# Nanobody design against a nuclear transport factor 2 family protein

The target is a nuclear transport factor 2 family protein from a Chloroflexota bacterium.

Target sequence: MQLSGDDRTAIQDLVSRYNMAHDTDDVDGWLDTFTEDATFITGRSRREGHAELREFFLHGGERLPNVRHITYNSVFEPIEGESERVMMHSDLLVFRADDPPVLVLTRRYHDTLRRDGGEWRFERREITAD

Starting nanobody, numbered sequentially along the chain: QVQLVESGGGSVQAGGSLRLSCAASGKISDGFSVGWFRQAPGKEREGVAALVVGIRETYYADSVKGRFTVSLDNAKNTVYLQMNSLKPEDTALYYCAALDVLGIGLSKPSPDHYWGQGTQVTVSA

Here is the predicted structure of the unmutated complex.
Amino acid sequence: MQLSGDDRTAIQDLVSRYNMAHDTDDVDGWLDTFTEDATFITGRSRREGHAELREFFLHGGERLPNVRHITYNSVFEPIEGESERVMMHSDLLVFRADDPPVLVLTRRYHDTLRRDGGEWRFERREITAD
Amino acid sequence: QVQLVESGGGSVQAGGSLRLSCAASGKISDGFSVGWFRQAPGKEREGVAALVVGIRETYYADSVKGRFTVSLDNAKNTVYLQMNSLKPEDTALYYCAALDVLGIGLSKPSPDHYWGQGTQVTVSA
């Protein structure tokens, strides 16, 4: 099943809200981009549900000023028989917005998105080095 | 998948220097944070120094800035900590650490970290 143009726009907004919330230390806004039962996979770790995600956000590491998360090159993969879920893969670029700006790292996202009550959220988000 | 082995710890008088080494046995890619934590008796493990592989950006705890230098030799897959002007307060068990994702800055210990077994540094007055 192909996503509608409205779905694609809503998902792009979701991705932007995730990054903006992260970069402005907005834990509630960041959590709102995830379903309540979401899984978040980072390297060796798997976190499940908003409580574990909140802990990761608040206590996972030093919060540096001027960090920007930029997600681009999103490619969707339909899930057979599913109209309320889609897989998405994208590039993550992380910059430090110094003078000059510095590209710090690149990663890939591998996501399952779920639509609940007309709203798209991350049901599963995995970050990989490649 | 990454194994880390520290060496170079020991005893030294205040004002002295030590160089810690950490040999890695797995791949450390661009964007990994590699570095050092320490734990004094009765204290929590704390970040000391970190380096982001690729761009080689470095981060230091305020207590060690100007005295400690972290570096990486890619050819040897080895992380170093040069410790100069050592103080008794630097006495601790020092751990090499690597973090696969989102390792900008100093971090708290995390389930995502790969850890070495630790090497003792003792600084006498």

All structures and effects on binding are computed rather than measured, and each outcome reflects how a predicted interface scores.

## CDR3 along the target's strands and loops

Trial 1 makes His113→Trp in the nanobody's CDR3, where the histidine hydrogen-bonds through its backbone to target Arg44. The substitution is predicted to be tolerated, and the starting design remains the template, the best design so far. Tryptophan keeps the bond, which may explain why the extra bulk makes little difference.

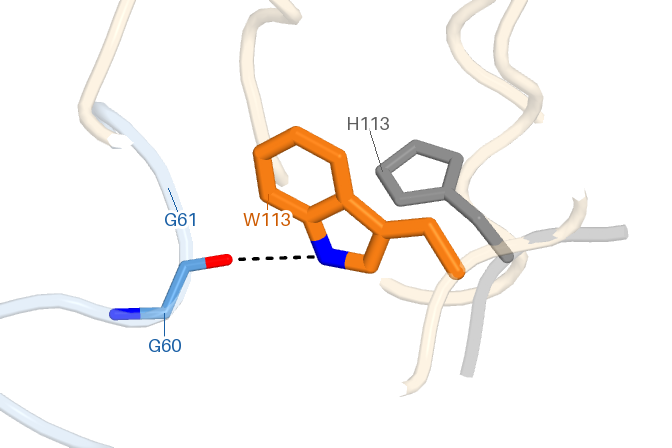
His113→Trp near target Gly60 and Gly61, with the old side chain gray, the new one orange and target residues blue. The close-ups each come from a single predicted structure, whose polar contacts are dashed; a bond that most other predictions lack is treated as absent in the text.

Trial 2 replaces the same histidine through His113→Gln. This scores above the starting design and becomes the template. The backbone bond to target Arg44 persists. Elsewhere, binder Ser107 and Ser110 gain hydrogen bonds to target Glu62 and Gly60, while binder Asp100 and Asp112 lose theirs to target Arg107 and Thr42. The benefit may be indirect, arising from how CDR3 settles.

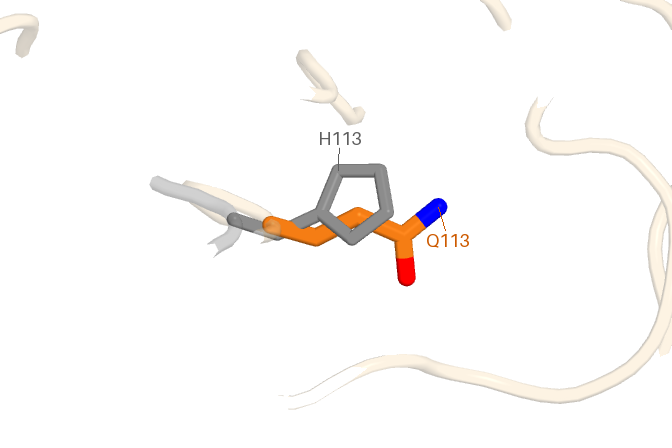
His113→Gln, with no target residue near enough to draw.

Trial 3 tests Ile104→Lys. The isoleucine lies against the target loop at Glu62, Arg63 and Leu64, and shares a backbone-to-backbone hydrogen bond with Glu62. Lysine scores level with the template and is not kept. It retains the bond and the packing at Glu62 but gives up the other two contacts, suggesting that these are dispensable.

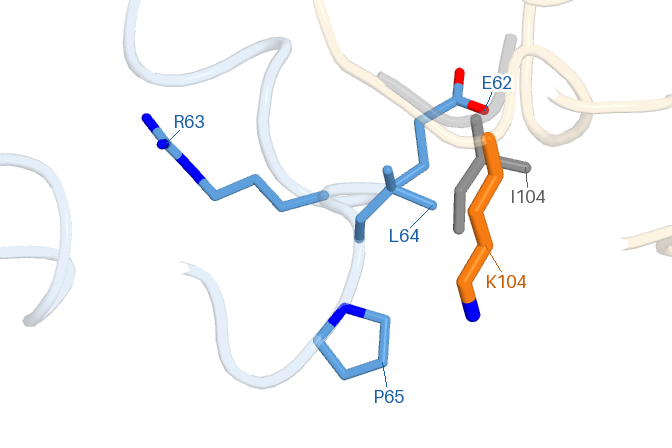
Ile104→Lys beside target Glu62, Arg63, Leu64 and Pro65.

In trial 4, Gln113→Phe alters the residue whose backbone bonds to target Arg44. The change is predicted to be damaging, so glutamine stays. Phenylalanine only grazes Arg44, and binder Ser107 and Ser110 lose their bonds to the target loop. Since tryptophan is tolerated in place of histidine, a shift in CDR3 is a likelier cause than ring size alone.

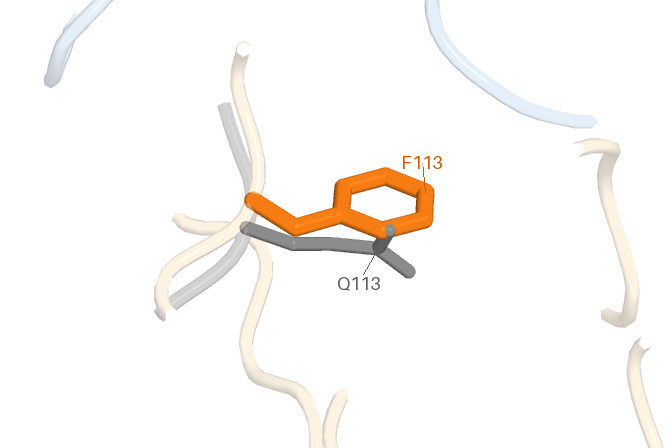
Gln113→Phe, with no target residue within drawing distance.

Trial 5 is Asp112→Val. The aspartate makes a hydrogen bond to target Ser45 and a salt bridge with target Arg47. The variant scores far below the template and is dropped. No reliable binding arrangement emerges, so its contacts cannot be described. Valine's side chain can make neither polar interaction, which suggests that the carboxylate helps anchor the nanobody.

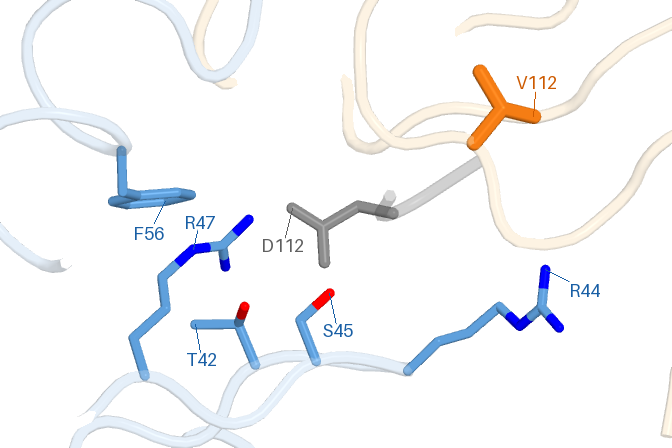
Asp112→Val laid onto the template's pose, with target Thr42, Arg44, Ser45, Arg47 and Phe56.

Trial 6 combines Lys108→Leu + Gln113→Trp + Tyr114→Gln. The lysine brushes target His59, while the glutamine backbone and the tyrosine both engage target Arg44. The set is predicted to be severely damaging, and the template stands. The nanobody sits differently, with none of the new residues in lasting contact with the target. Losing the hold on Arg44 may contribute, but no single substitution can be blamed.

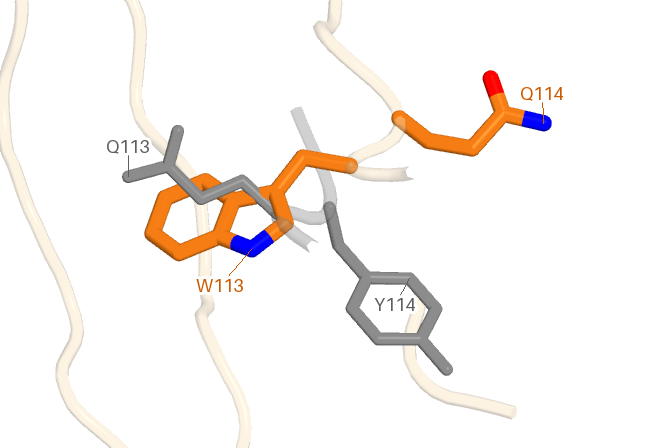
Gln113→Trp + Tyr114→Gln, with the old binder laid onto the new pose and no target residue close enough to show.

## CDR3 and CDR2 around the target's Gly60–Leu64 loop

Trial 7, Ile104→Leu, changes the branching of the side chain resting on target Glu62, Arg63 and Leu64. The prediction is that it is tolerated, and the template is unchanged. Leucine preserves the backbone bond and packs against Glu62 and Leu64. Isoleucine, lysine and leucine all share that bond, so it may matter more than the exact side chain.

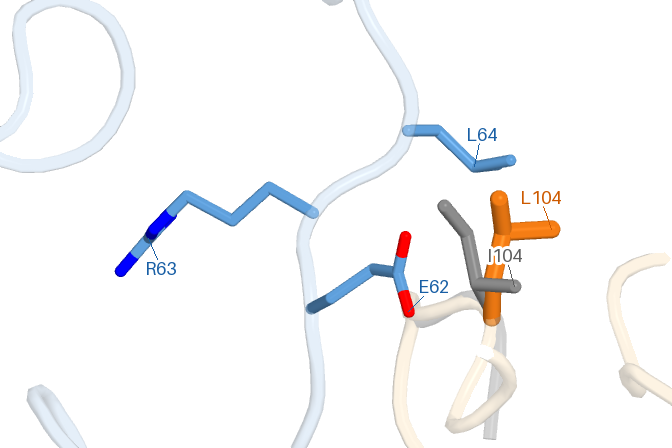
Ile104→Leu against target Glu62, Arg63 and Leu64.

Trial 8 introduces Gly103→Arg, where glycine makes only faint contact with target Glu62. The substitution is predicted to be advantageous and enters the template. Arginine hydrogen-bonds to the backbone of target Phe57 and Gly61 and lies along Gly61, Glu62 and Arg63. Binder Asp30 also gains a salt bridge with target Arg107. A long side chain tipped with hydrogen-bond donors suits exposed backbone carbonyls, apparently enough to outweigh the nearby positive charge of target Arg63.

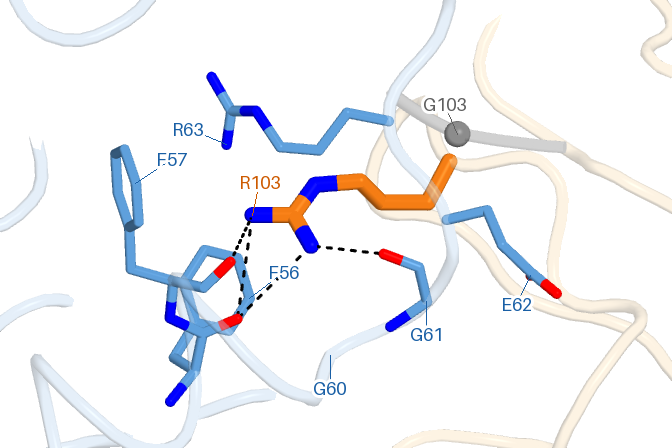
Gly103→Arg among target Phe56, Phe57 and Gly60 through Arg63.

Trial 9 makes Val52→Ile + Leu99→Lys + Gln113→Phe. The CDR2 valine rests on target Leu64, the leucine skims target Gly60 and Gly61, and the glutamine backbone bonds to target Arg44. Together they score far below the template and are discarded. Lys99 gains a bond to the Gly60 backbone, but Ile52 has no stable contact and Phe113 hardly reaches Arg44. Binder Gly105 and Ser107 also lose backbone bonds to target Glu62. Phe113 plausibly contributes, given trial 4, though the three effects cannot be separated.

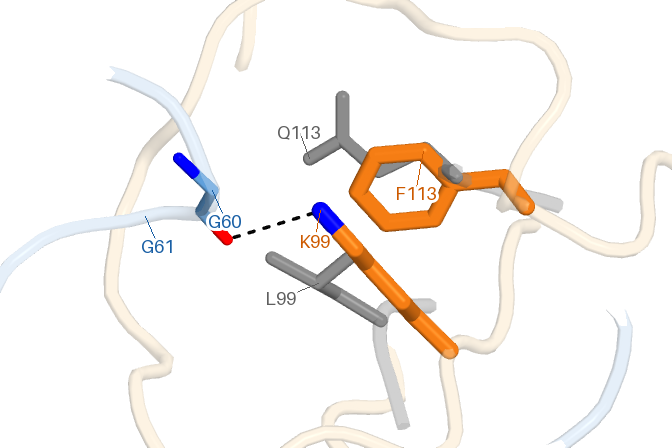
Leu99→Lys + Gln113→Phe, with target Gly60 and Gly61.

Trial 10, Arg103→Ser, shortens the side chain that bonds to the backbone of target Phe57 and Gly61. It is predicted to be strongly damaging, and arginine is retained. Serine merely packs against Gly61, while binder Ile104 loses its packing, and Gly105 its backbone bond, with target Glu62. Serine can donate a hydrogen bond but is probably too short to reach arginine's partners.

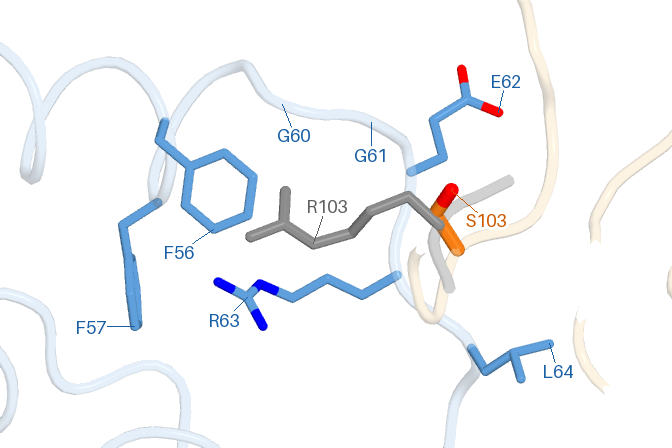
Arg103→Ser with target Phe56, Phe57 and Gly60 through Leu64.

Trial 11 moves to CDR2 with Tyr59→Leu, where the tyrosine lightly touches target Leu64 and Pro65. The variant scores far below the template, which keeps its tyrosine. Leucine just grazes target Glu62, and binder Gly105 and Ser107 lose a backbone bond and packing, respectively, with that glutamate. Tyrosine's sparse target contacts do not explain so large a drop, although it might help support CDR3.

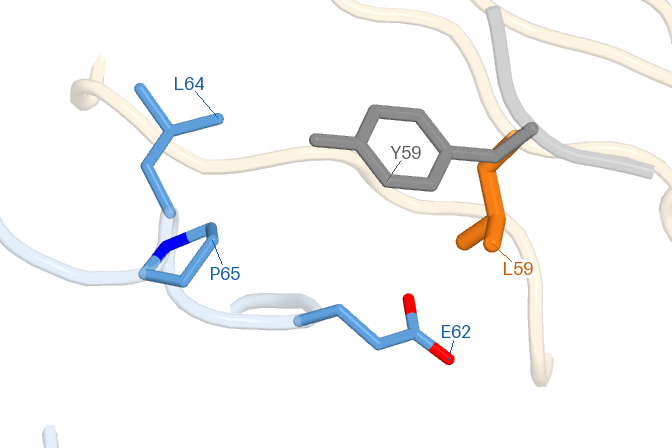
Tyr59→Leu near target Glu62, Leu64 and Pro65.

Trial 12 reverses a charge with Arg103→Glu, replacing the arginine that bonds to target backbone close to target Arg63. Glutamate scores below the template and is set aside. It packs against target Gly60 and Glu62, but forms neither arginine's hydrogen bonds nor a salt bridge with Arg63. The penalty is smaller than serine's, and the series suggests that position 103 benefits from both reach and hydrogen-bond donors.

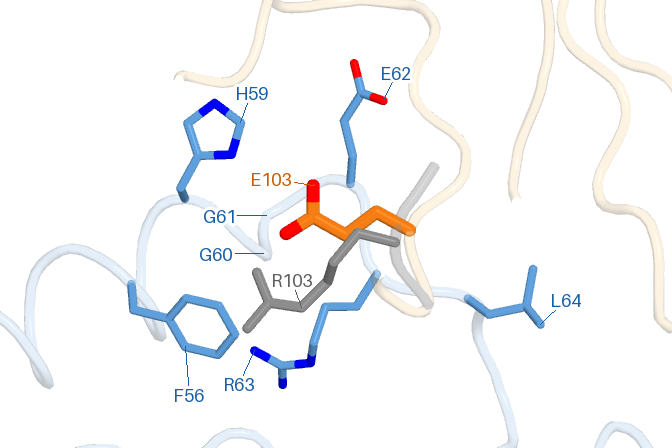
Arg103→Glu with target Phe56 and His59 through Leu64.

## CDR1 and CDR3 near target Arg44 and Arg107

Trial 13 joins Gly31→Phe + Gln113→His + Tyr114→Trp. The CDR1 glycine is in marginal contact with target Leu105 and Arg107, and the other two residues engage target Arg44. The combination is predicted to be advantageous and becomes the template. His113 keeps the backbone bond and Trp114 the packing at Arg44, while Phe31 only brushes Arg107. Binder Phe32 gains packing against target Leu64 and Val104, and binder Asp30 trades its Arg107 salt bridge for a backbone bond. This nonpolar packing or the broader ring against Arg44 could help, but the credit belongs to the set.

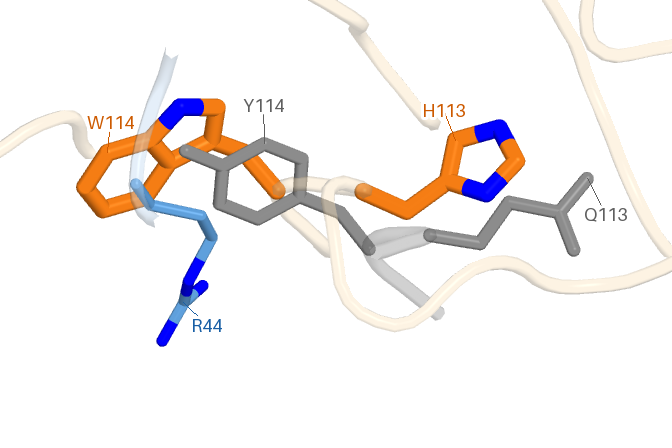
Gln113→His + Tyr114→Trp beside target Arg44.

Trial 14 applies Phe31→Leu to the residue brushing target Arg107. The two designs score alike, so phenylalanine stays. Leucine makes the same faint contact, suggesting that an aromatic ring is unnecessary here.

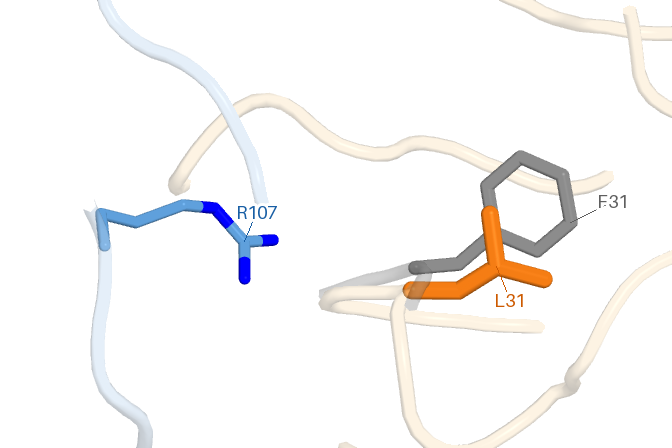
Phe31→Leu beside target Arg107.

Trial 15 is Leu102→Phe, at a CDR3 leucine that sits against target Val94 and Leu105. This variant scores above the template and replaces it. Phenylalanine keeps Leu105, leaves Val94 and reaches target Leu92, Arg107 and Ile127. Binder Phe31 gains a backbone bond to target Arg107 as binder Asp100 loses one. The larger ring probably fills this mostly nonpolar patch of the target's strands more completely.

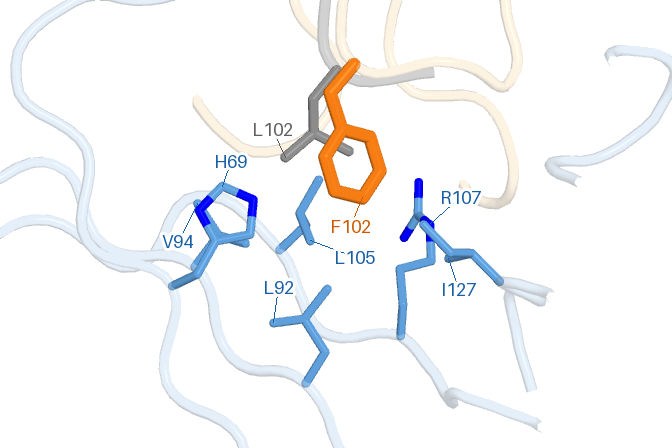
Leu102→Phe among target His69, Leu92, Val94, Leu105, Arg107 and Ile127.

## The whole interface

The best design comes from trial 15. It scores far above the start and has a confidently predicted interface. It carries Gly31→Phe + Leu102→Phe + Gly103→Arg + Tyr114→Trp, with position 113 back at its original histidine.

Final sequence: QVQLVESGGGSVQAGGSLRLSCAASGKISDFFSVGWFRQAPGKEREGVAALVVGIRETYYADSVKGRFTVSLDNAKNTVYLQMNSLKPEDTALYYCAALDVFRIGLSKPSPDHWWGQGTQVTVSA

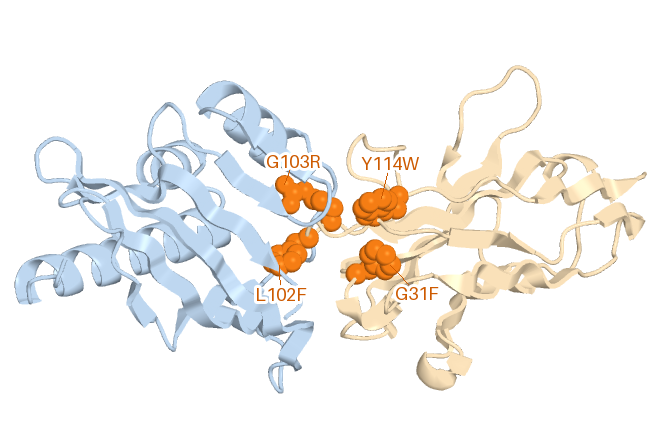
The final complex, with the target pale blue, the binder pale orange and side chains that differ from the start as orange spheres.

The predictions favor a binder whose CDR3 carries most of the interface. Position 102 suits a large hydrophobic ring against target Leu92, Leu105 and Ile127. Position 103 suits arginine, whose long side chain bonds to the backbone of target Phe56, Gly60 and Gly61 in the final model. Position 112 calls for aspartate facing target Ser45 and Arg47. Every template also has an aromatic residue at 114 against target Arg44, with histidine or glutamine at 113.

Around this core, binder Phe32, Val52 and Ile55 cover target Leu64, binder Glu57 pairs with target Arg96, and the CDR1 backbone bonds to target Arg107. Binder position 31 accepts leucine as well as phenylalanine, and 104 accepts leucine or lysine with its backbone bond intact.

The predictions argue against valine at 112, serine or glutamate at 103, phenylalanine at 113 and leucine in place of Tyr59. Several low-scoring variants also lose bonds from the backbone of binder Gly105 or Ser107 to target Glu62, so the fit of CDR3 along that target loop appears worth preserving.